Interviewer: A tryptophan sits at one end of an arginine-rich site on our target, the DUF4375 domain-containing protein from Alicyclobacillus sp. SO9.

The target is: MDYEKNIKEWFKNHQAHLTSYSDRLAILDWSQPGTNTYRCRYVFDGNMMYISGDIGTAVFWLTWKGNVHSFDDINIGYFHEKMDAFSNDRWSFNERSVVSSLRNWLKDMKEDGTEYDHEEMRALFQEARSCSQQWEWREVIQSPQAFISELNPDYWEWMYDCGNDYPLRVRGYLIGLQMASEQIREQTDRERRQPGA

The starting minibinder is: NIILAILLALQAFLSALRKIVVEMMKPVDEKIAEQGKDPDDDDDDDDDDDDSDDELDREYKALKKAQREVSLQSEEIELQIDREQR

Structure prediction before any mutation:
Amino acid sequence: MDYEKNIKEWFKNHQAHLTSYSDRLAILDWSQPGTNTYRCRYVFDGNMMYISGDIGTAVFWLTWKGNVHSFDDINIGYFHEKMDAFSNDRWSFNERSVVSSLRNWLKDMKEDGTEYDHEEMRALFQEARSCSQQWEWREVIQSPQAFISELNPDYWEWMYDCGNDYPLRVRGYLIGLQMASEQIREQTDRERRQPGA
Amino acid sequence: NIILAILLALQAFLSALRKIVVEMMKPVDEKIAEQGKDPDDDDDDDDDDDDSDDELDREYKALKKAQREVSLQSEEIELQIDREQR
């Protein structure tokens, strides 16, 4: 699965335009001239960053002073953790994440020598793969699950939130920042290489 | 509006397509189970093994990827629907 390819297609003709107003205020416009489709506006306000445009709205509480280049080495998990508000659900659902959690659980049981019913375990993985939304997965584990509870009495504490994944839009915000940062660095390097500049 | 109606129809189509992919995965998983393999056990070494047993693993992996790609397109369509409703 390559969400990165999809997002780079959104931004293939995007141009970065950075306007600095003070040490604590700058606005990055990340857009394709002539259209508002996939437009992102990033406002760097001290320790805060605000996002608006075609990909929704968000407020980030960075806890440090950010700028257009601050996100080059930031992973999606850290980025998402700094998001204080978002126009849509904070988490999307991904059945691969459920399966990954179940696989880790199965690995732990094998290391401990715990015996389990292989047919019931396979059925559980199939149910996880069949889910398209968080509520569907919660229905799977909400039913009487003697198989699961006998293996892990506290399964509800961790299985209930399995399937959380970073929303496509939030991944878009970060990739957009990284692409804009690269574009601005390239312009700066180009200007420094101009004759006698 | 016509654009919103098309997007809603595409959303429904993607939902149905995802279910079809899942139904295609089930018989492949059953055949993998007949080989004694764990469910959805991605062998980290599967990129260098070309035996006939790998044919089922490759097919299942391709279906998982297709399922995820459909889900990704559903998230994209959701964004476009939100755009049309604003």
């Amino acid at each position: 699965m390559d969400y990165e390819k999809n997002i780079k297609e959104w931004f293939k003709n995007h141009q970065a335009h950075l306007t600095s107003y003070s040490d604590r205020l700058a606005i990055l416009d990340w857009s394709q001239p002539g259209t508002n489709t996939y437009r992102c506006r990033y406002v760097f306000d001290g320790n805060m960053m605000y996002i608006s445009g075609d990909i929704g709205t968000a407020v980030f509480w960075l806890t440090w002073k950010g700028n257009v280049h601050s996100f080059d080495d930031i992973n999606i998990g850290y980025f998402h953790e700094k998001m204080d508000a978002f126009s849509n659900d904070r988490w999307s659902f991904n059945e691969r994440s459920v399966v990954s959690s179940l696989r880790n659980w199965l690995k732990d049981m094998k290391e401990d020598g715990t015996e389990y019913d292989h047919e019931e375990m396979r059925a559980l993985f199939q149910e996880a793969r069949s889910c398209s939304q968080q509520w569907e997965w919660r229905e799977v584990i909400q039913s009487p699950q003697a198989f699961i509870s006998e293996l892990n009495p506290d399964y509800w504490e961790w299985m209930y939130d399995c399937g959380n994944d970073y929303p496509l839009r939030v991944r878009g915000y970060l990739i957009g920042l990284q692409m804009a940062s690269e574009q601005i660095r390239e312009q700066t390097d180009r200007e420094r290489r101009q004759p006698g500049a | 509006n016509i654009i919103l109606a098309i997007l809603l129809a595409l959303q429904a189509f993607l939902s149905a397509l995802r279910k079809i992919v899942v139904e295609m995965m089930k018989p492949v998983d059953e055949k993998i189970a007949e080989q004694g393999k764990d469910p959805d056990d991605d062998d980290d070494d599967d990129d260098d093994d070309d035996d006939s047993d790998d044919e089922l693993d490759r097919e299942y992996k391709a279906l998982k990827k297709a399922q995820r790609e459909v889900s990704l397109q559903s998230e994209e369509i959701e964004l476009q629907i939100d755009r049309e409703q604003r």

How do they meet?

Designer: Through two binder helices and the acidic loop between them. Every structure and binding outcome here is predicted, not measured. Names like W10, that tryptophan, always mean target residues, while "positions" belong to the binder. Each variant builds on the best design so far, the parent.

Interviewer: Take M to L at position 25, D to M at 38, K to E at 64 and L to F at 79. Positions 25 and 64 touch R129, 38 pairs with K110, and 79 touches W10, I55 and R169. Gain or loss?

Designer: A large predicted loss. Position 64 gains salt bridges, but 38 and 29 lose theirs, and the phenylalanine leaves W10 and I55 for Y38 and D54. No single change can be blamed.

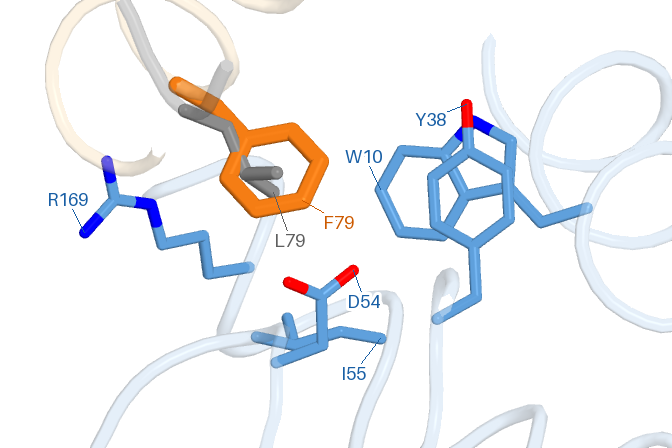
L to F at position 79, old side chain gray and new orange, with target W10, Y38, D54, I55 and R169 blue. These views use one predicted model apiece and draw its polar contacts as dashes; the text goes by what most predictions agree on, which may be fewer bonds.

Interviewer: Should L to I at position 79 alone count as gaining binding?

Designer: Yes, it gains predicted binding and becomes the parent. Isoleucine keeps W10 and R169 and releases I55, while position 68 picks up N94 and E95, and 75 reaches S92. Its branching may seat the helix better.

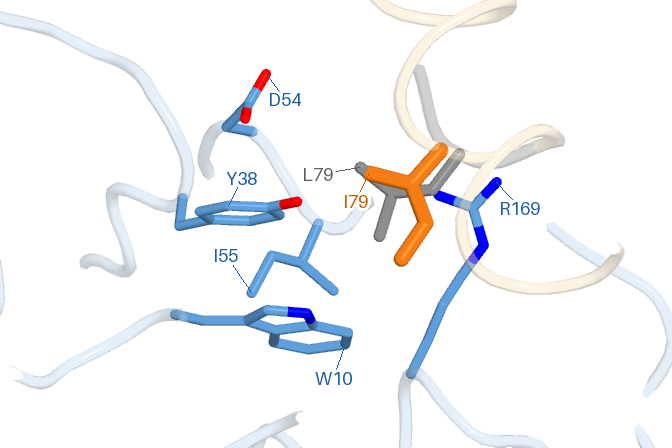
L to I at position 79, with target W10, I55 and R169.

Interviewer: Next, R to K at position 18, D to Q at 29, D to L at 44 and L to P at 72. Position 18 holds E95, S130 and C131, 29 pairs with R122, 44 grazes R103, and 72 touches Y3, N6 and L168. Is association less stable?

Designer: Yes, in the prediction. Lysine loses the S130 hydrogen bond, glutamine loses the R122 salt bridge, and proline touches only M1. Proline may also distort the second helix.

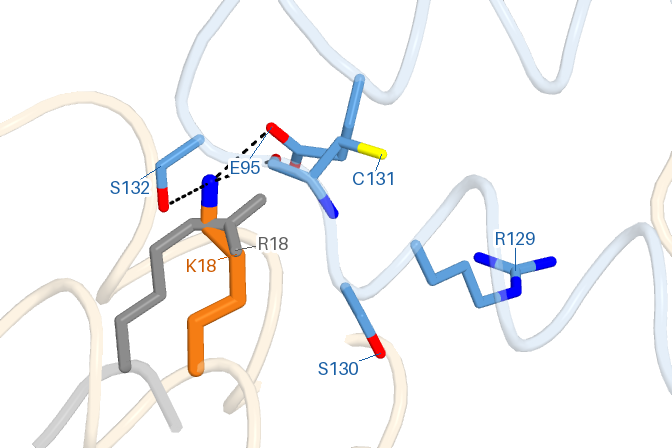
R to K at position 18, with target E95, S130 and C131.

Interviewer: What about D to Q at position 44, Q to H at 67, R to L at 68 and E to W at 75? The last three hydrogen-bond to R129, N94 and S92 respectively. Gain or loss?

Designer: A heavy computed loss. Those bonds vanish, the tryptophan lies against Y3 and L168, and the binder shifts, losing contacts at 18 and 38. Added bulk and lost polar bonds may together unseat it.

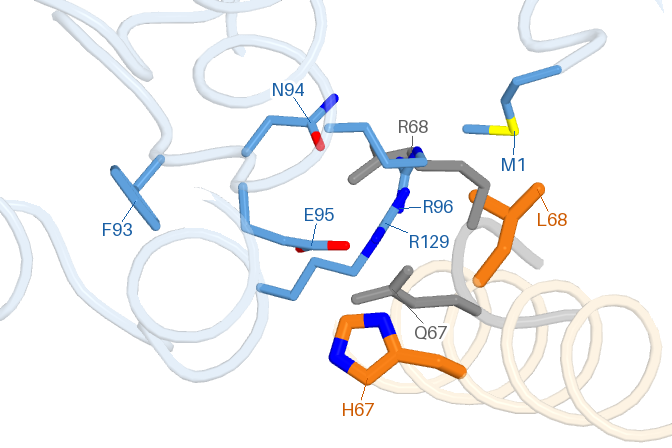
R to L at position 68 and Q to H at 67, with target N94, E95 and R129.

Interviewer: Is D to E at position 42, which just brushes R103, a gain-of-binding change?

Designer: No, predicted binding is neutral. A backbone hydrogen bond to R103 appears but seemingly adds little. The parent stays.

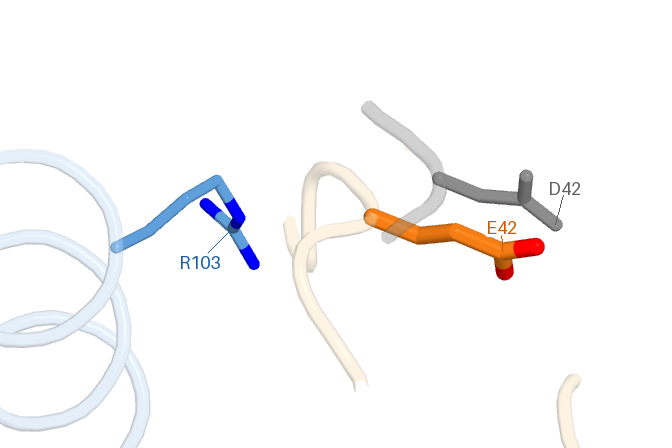
D to E at position 42, with target R103.

Interviewer: Does R to N at position 68, which contacts N94, E95 and R96, destabilize the association?

Designer: No, modelled stability is about the same. Asparagine keeps only R96, and 75 loses S92. Those lost bonds look dispensable, though new ones from 18 and 67 to R129 may compensate.

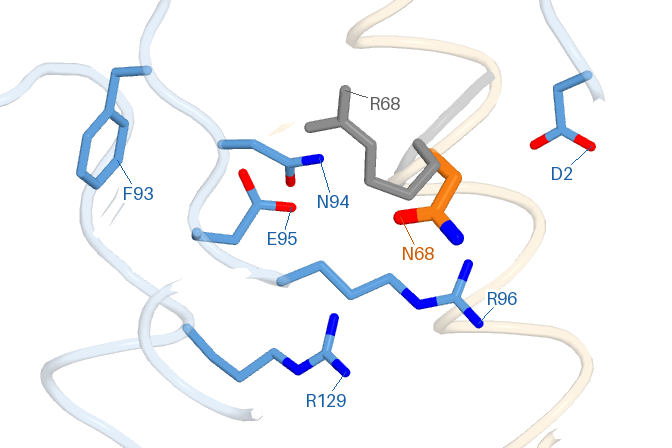
R to N at position 68, with target N94, E95 and R96.

Interviewer: And P to A at position 39, which rests against L106, R122 and F125: gain or loss?

Designer: Neither, by prediction. Alanine trades L106 for M121 and keeps the others, so a small nonpolar residue seems sufficient.

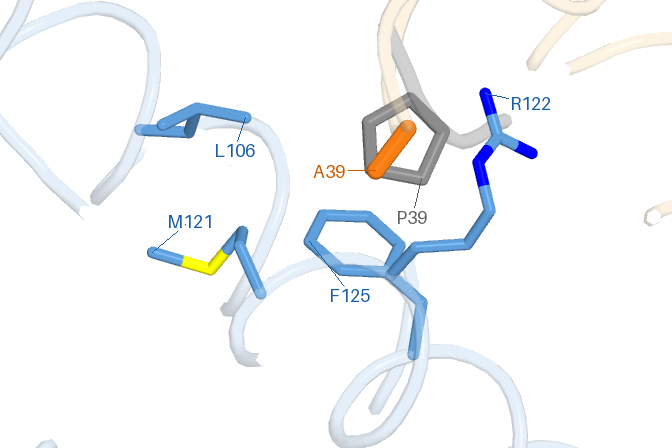
P to A at position 39, with target L106, M121, R122 and F125.

Interviewer: Consider D to E at position 38, K to E at 64, E to L at 76 and E to D at 78. Position 38 pairs with K110, 64 adjoins R129, 76 hydrogen-bonds to N6 and W10, and 78 skims R169. Does it gain binding?

Designer: No, it loses predicted binding. Position 64 now pairs with R129, but 38 abandons K110 for Y116 and H118, and leucine cannot make the hydrogen bonds at 76. Those losses plausibly outweigh the improved charge match.

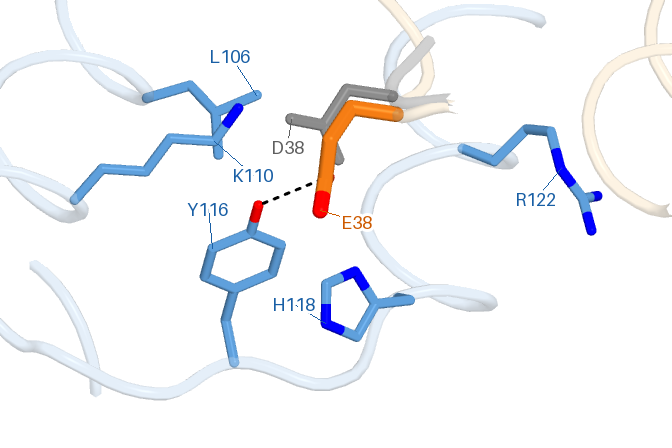
D to E at position 38, with target K110, Y116 and H118.

Interviewer: Now A to E at position 33, P to L at 39, R to A at 68 and E to L at 76. The first two touch R122, 68 pairs with E95, and 76 bonds to N6 and W10. Less stable?

Designer: Yes, the modelled association weakens. Position 33 gains a salt bridge to R122 as 29 loses its own. Leucine again removes the hydrogen bonds at 76, a suspect, though not an isolated one.

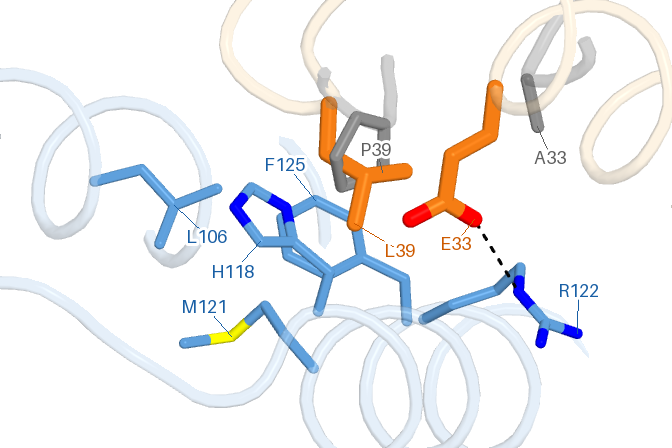
P to L at position 39 and A to E at 33, with target M121, R122 and F125.

Interviewer: Take R to L at position 18, D to H at 44, R to Q at 68 and R to H at 83. Positions 18 and 68 pair with E95, 83 pairs with D54, and 44 grazes R103. Gain or loss?

Designer: A large predicted loss. All three salt bridges go, and leucine at 18 touches only S132. Removing so much positive charge opposite acidic residues is a likely cause.

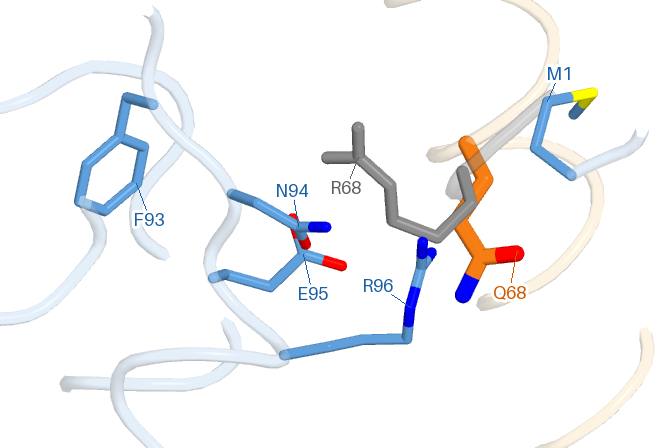
R to Q at position 68, with target N94, E95 and R96.

Interviewer: Should K to R at position 64, which lies against R129, count as a gain?

Designer: No, computed binding is neutral. A positive charge still sits beside R129, which probably explains the tie.

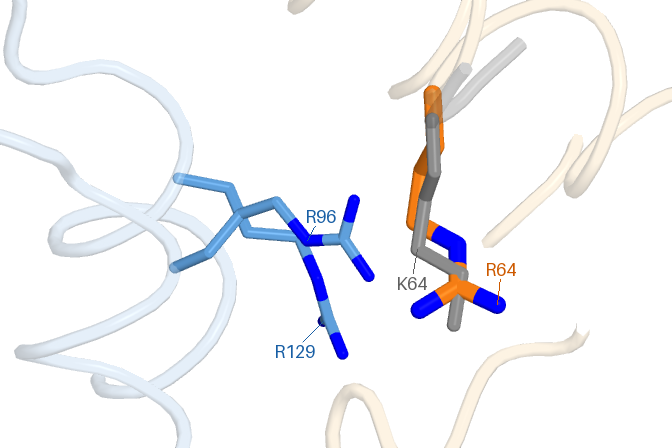
K to R at position 64, with target R96 and R129.

Interviewer: Does L to V at position 72, touching D2, Y3, N6 and L168, loosen the complex?

Designer: No, predicted stability is about the same. Valine reaches only L168, suggesting that this nonpolar contact is enough.

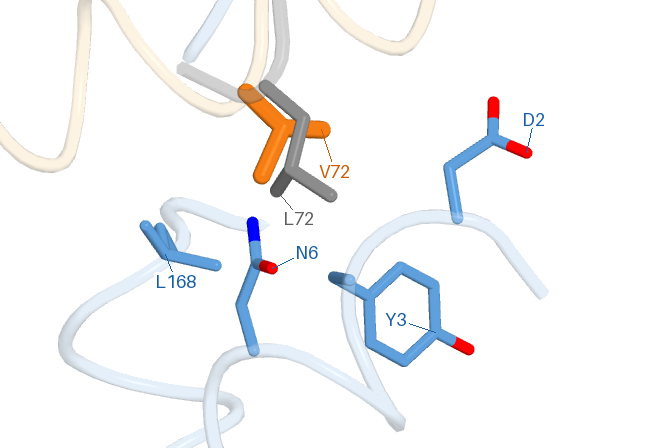
L to V at position 72, with target D2, Y3, N6 and L168.

Interviewer: Then S to R at position 71, L to S at 72, I to R at 79 and R to N at 83. Position 71 hardly reaches E95, 72 covers L168, 79 meets W10 and R169, and 83 pairs with D54. Gain or loss?

Designer: A severe predicted loss, with no reliable placement of the binder to read contacts from. Perhaps nonpolar packing is lost while the new arginines repel R96 and R169.

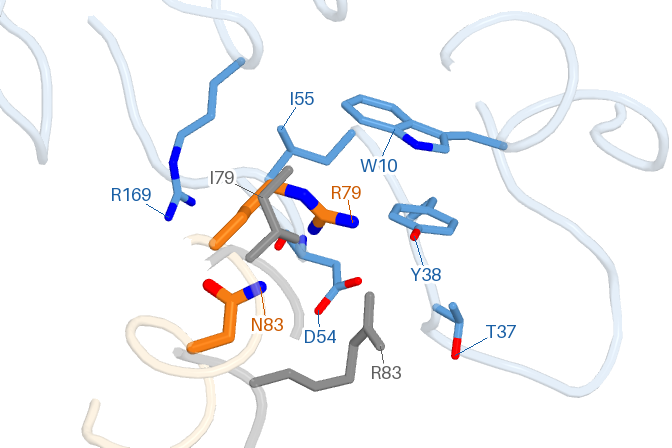
I to R at position 79 and R to N at 83, laid onto the parent's pose, with target W10, D54 and R169.

Interviewer: Consider V to Y at position 22, D to L at 42, I to L at 79 and R to F at 86. Position 22 touches S130, 42 brushes R103, 79 meets W10, and 86 pairs with D54. Does it gain binding?

Designer: No, predicted binding falls sharply. The phenylalanine finds no lasting partner, and 18 loses its hydrogen bonds to S130 and C131, possibly crowded by the tyrosine on S130. Leucine at 79 also reverses the earlier helpful change.

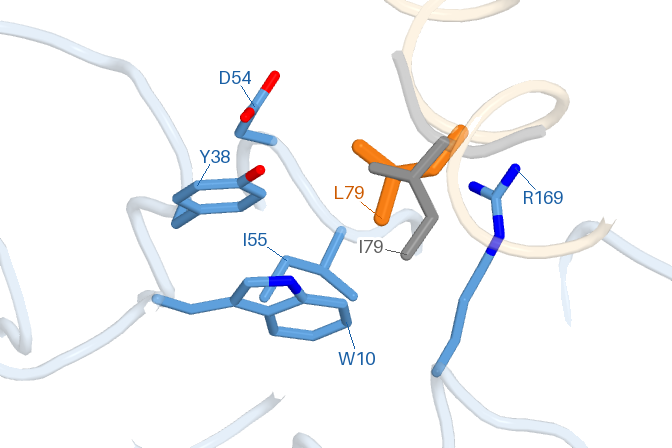
I to L at position 79, with target W10, Y38, I55 and R169.

Interviewer: Now R to F at position 18, Y to F at 60, R to A at 68 and S to D at 71. Both arginines pair with E95, which 71 only grazes, and 60 has no consistent contact. Is association less stable?

Designer: No, it is predicted to be more stable, and this becomes the parent. The ring at 18 spreads over E95, S130, C131 and S132, 60 meets R129, and 68 still touches R96. Aspartate at 71 pairs with R96, despite lying near E95. Packing and that new salt bridge may outweigh the lost ones, but the credit is shared.

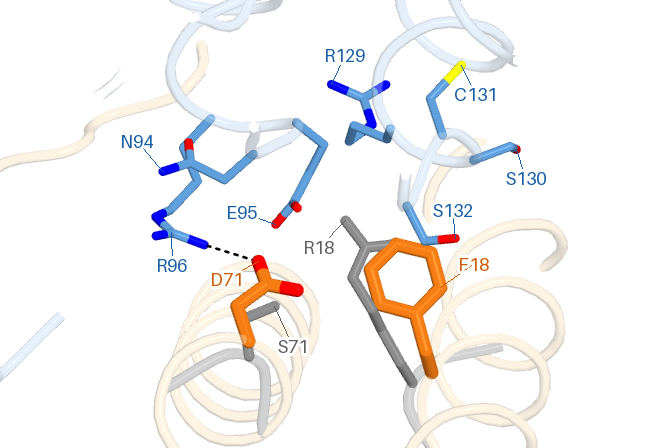
R to F at position 18 and S to D at 71, with target E95, R96, S130, C131 and S132.

Interviewer: Which design is best overall?

Designer: That one, predicted to bind better than the start. It carries F at positions 18 and 60, A at 68, D at 71 and I at 79: NIILAILLALQAFLSALFKIVVEMMKPVDEKIAEQGKDPDDDDDDDDDDDDSDDELDREFKALKKAQAEVDLQSEEIEIQIDREQR

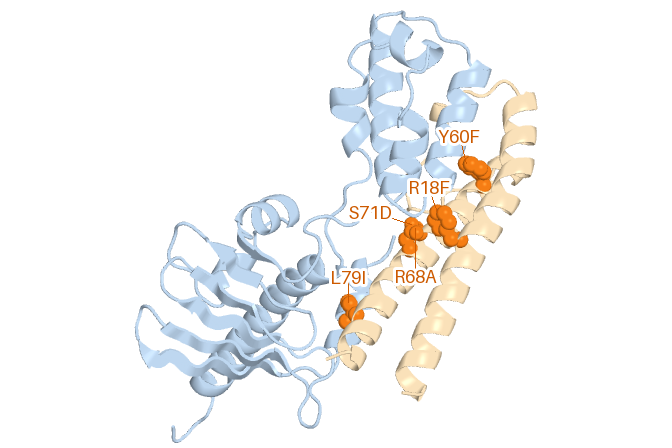
The final complex, target pale blue and binder pale orange, with side chains differing from the start as orange spheres.

Interviewer: What does this target want from a binder?

Designer: The predictions favor isoleucine at position 79 against W10 and R169, the only gain traced to one change. Nearby they suggest a nonpolar residue at 72 on L168, hydrogen-bonding glutamates at 75 and 76, and arginines at 83 and 86 facing D54. At the basic end, they favor aspartates at 29, 38 and 40 for R122 and K110, with proline or alanine at 39. In between, they favor the combination of phenylalanines at 18 and 60, alanine at 68 and aspartate at 71.

They disfavor variants with proline at 72, leucine at 76, bulky rings at 22, 75 or 79, or arginine at 79. Each of those comes alongside other changes, so the warnings are tentative.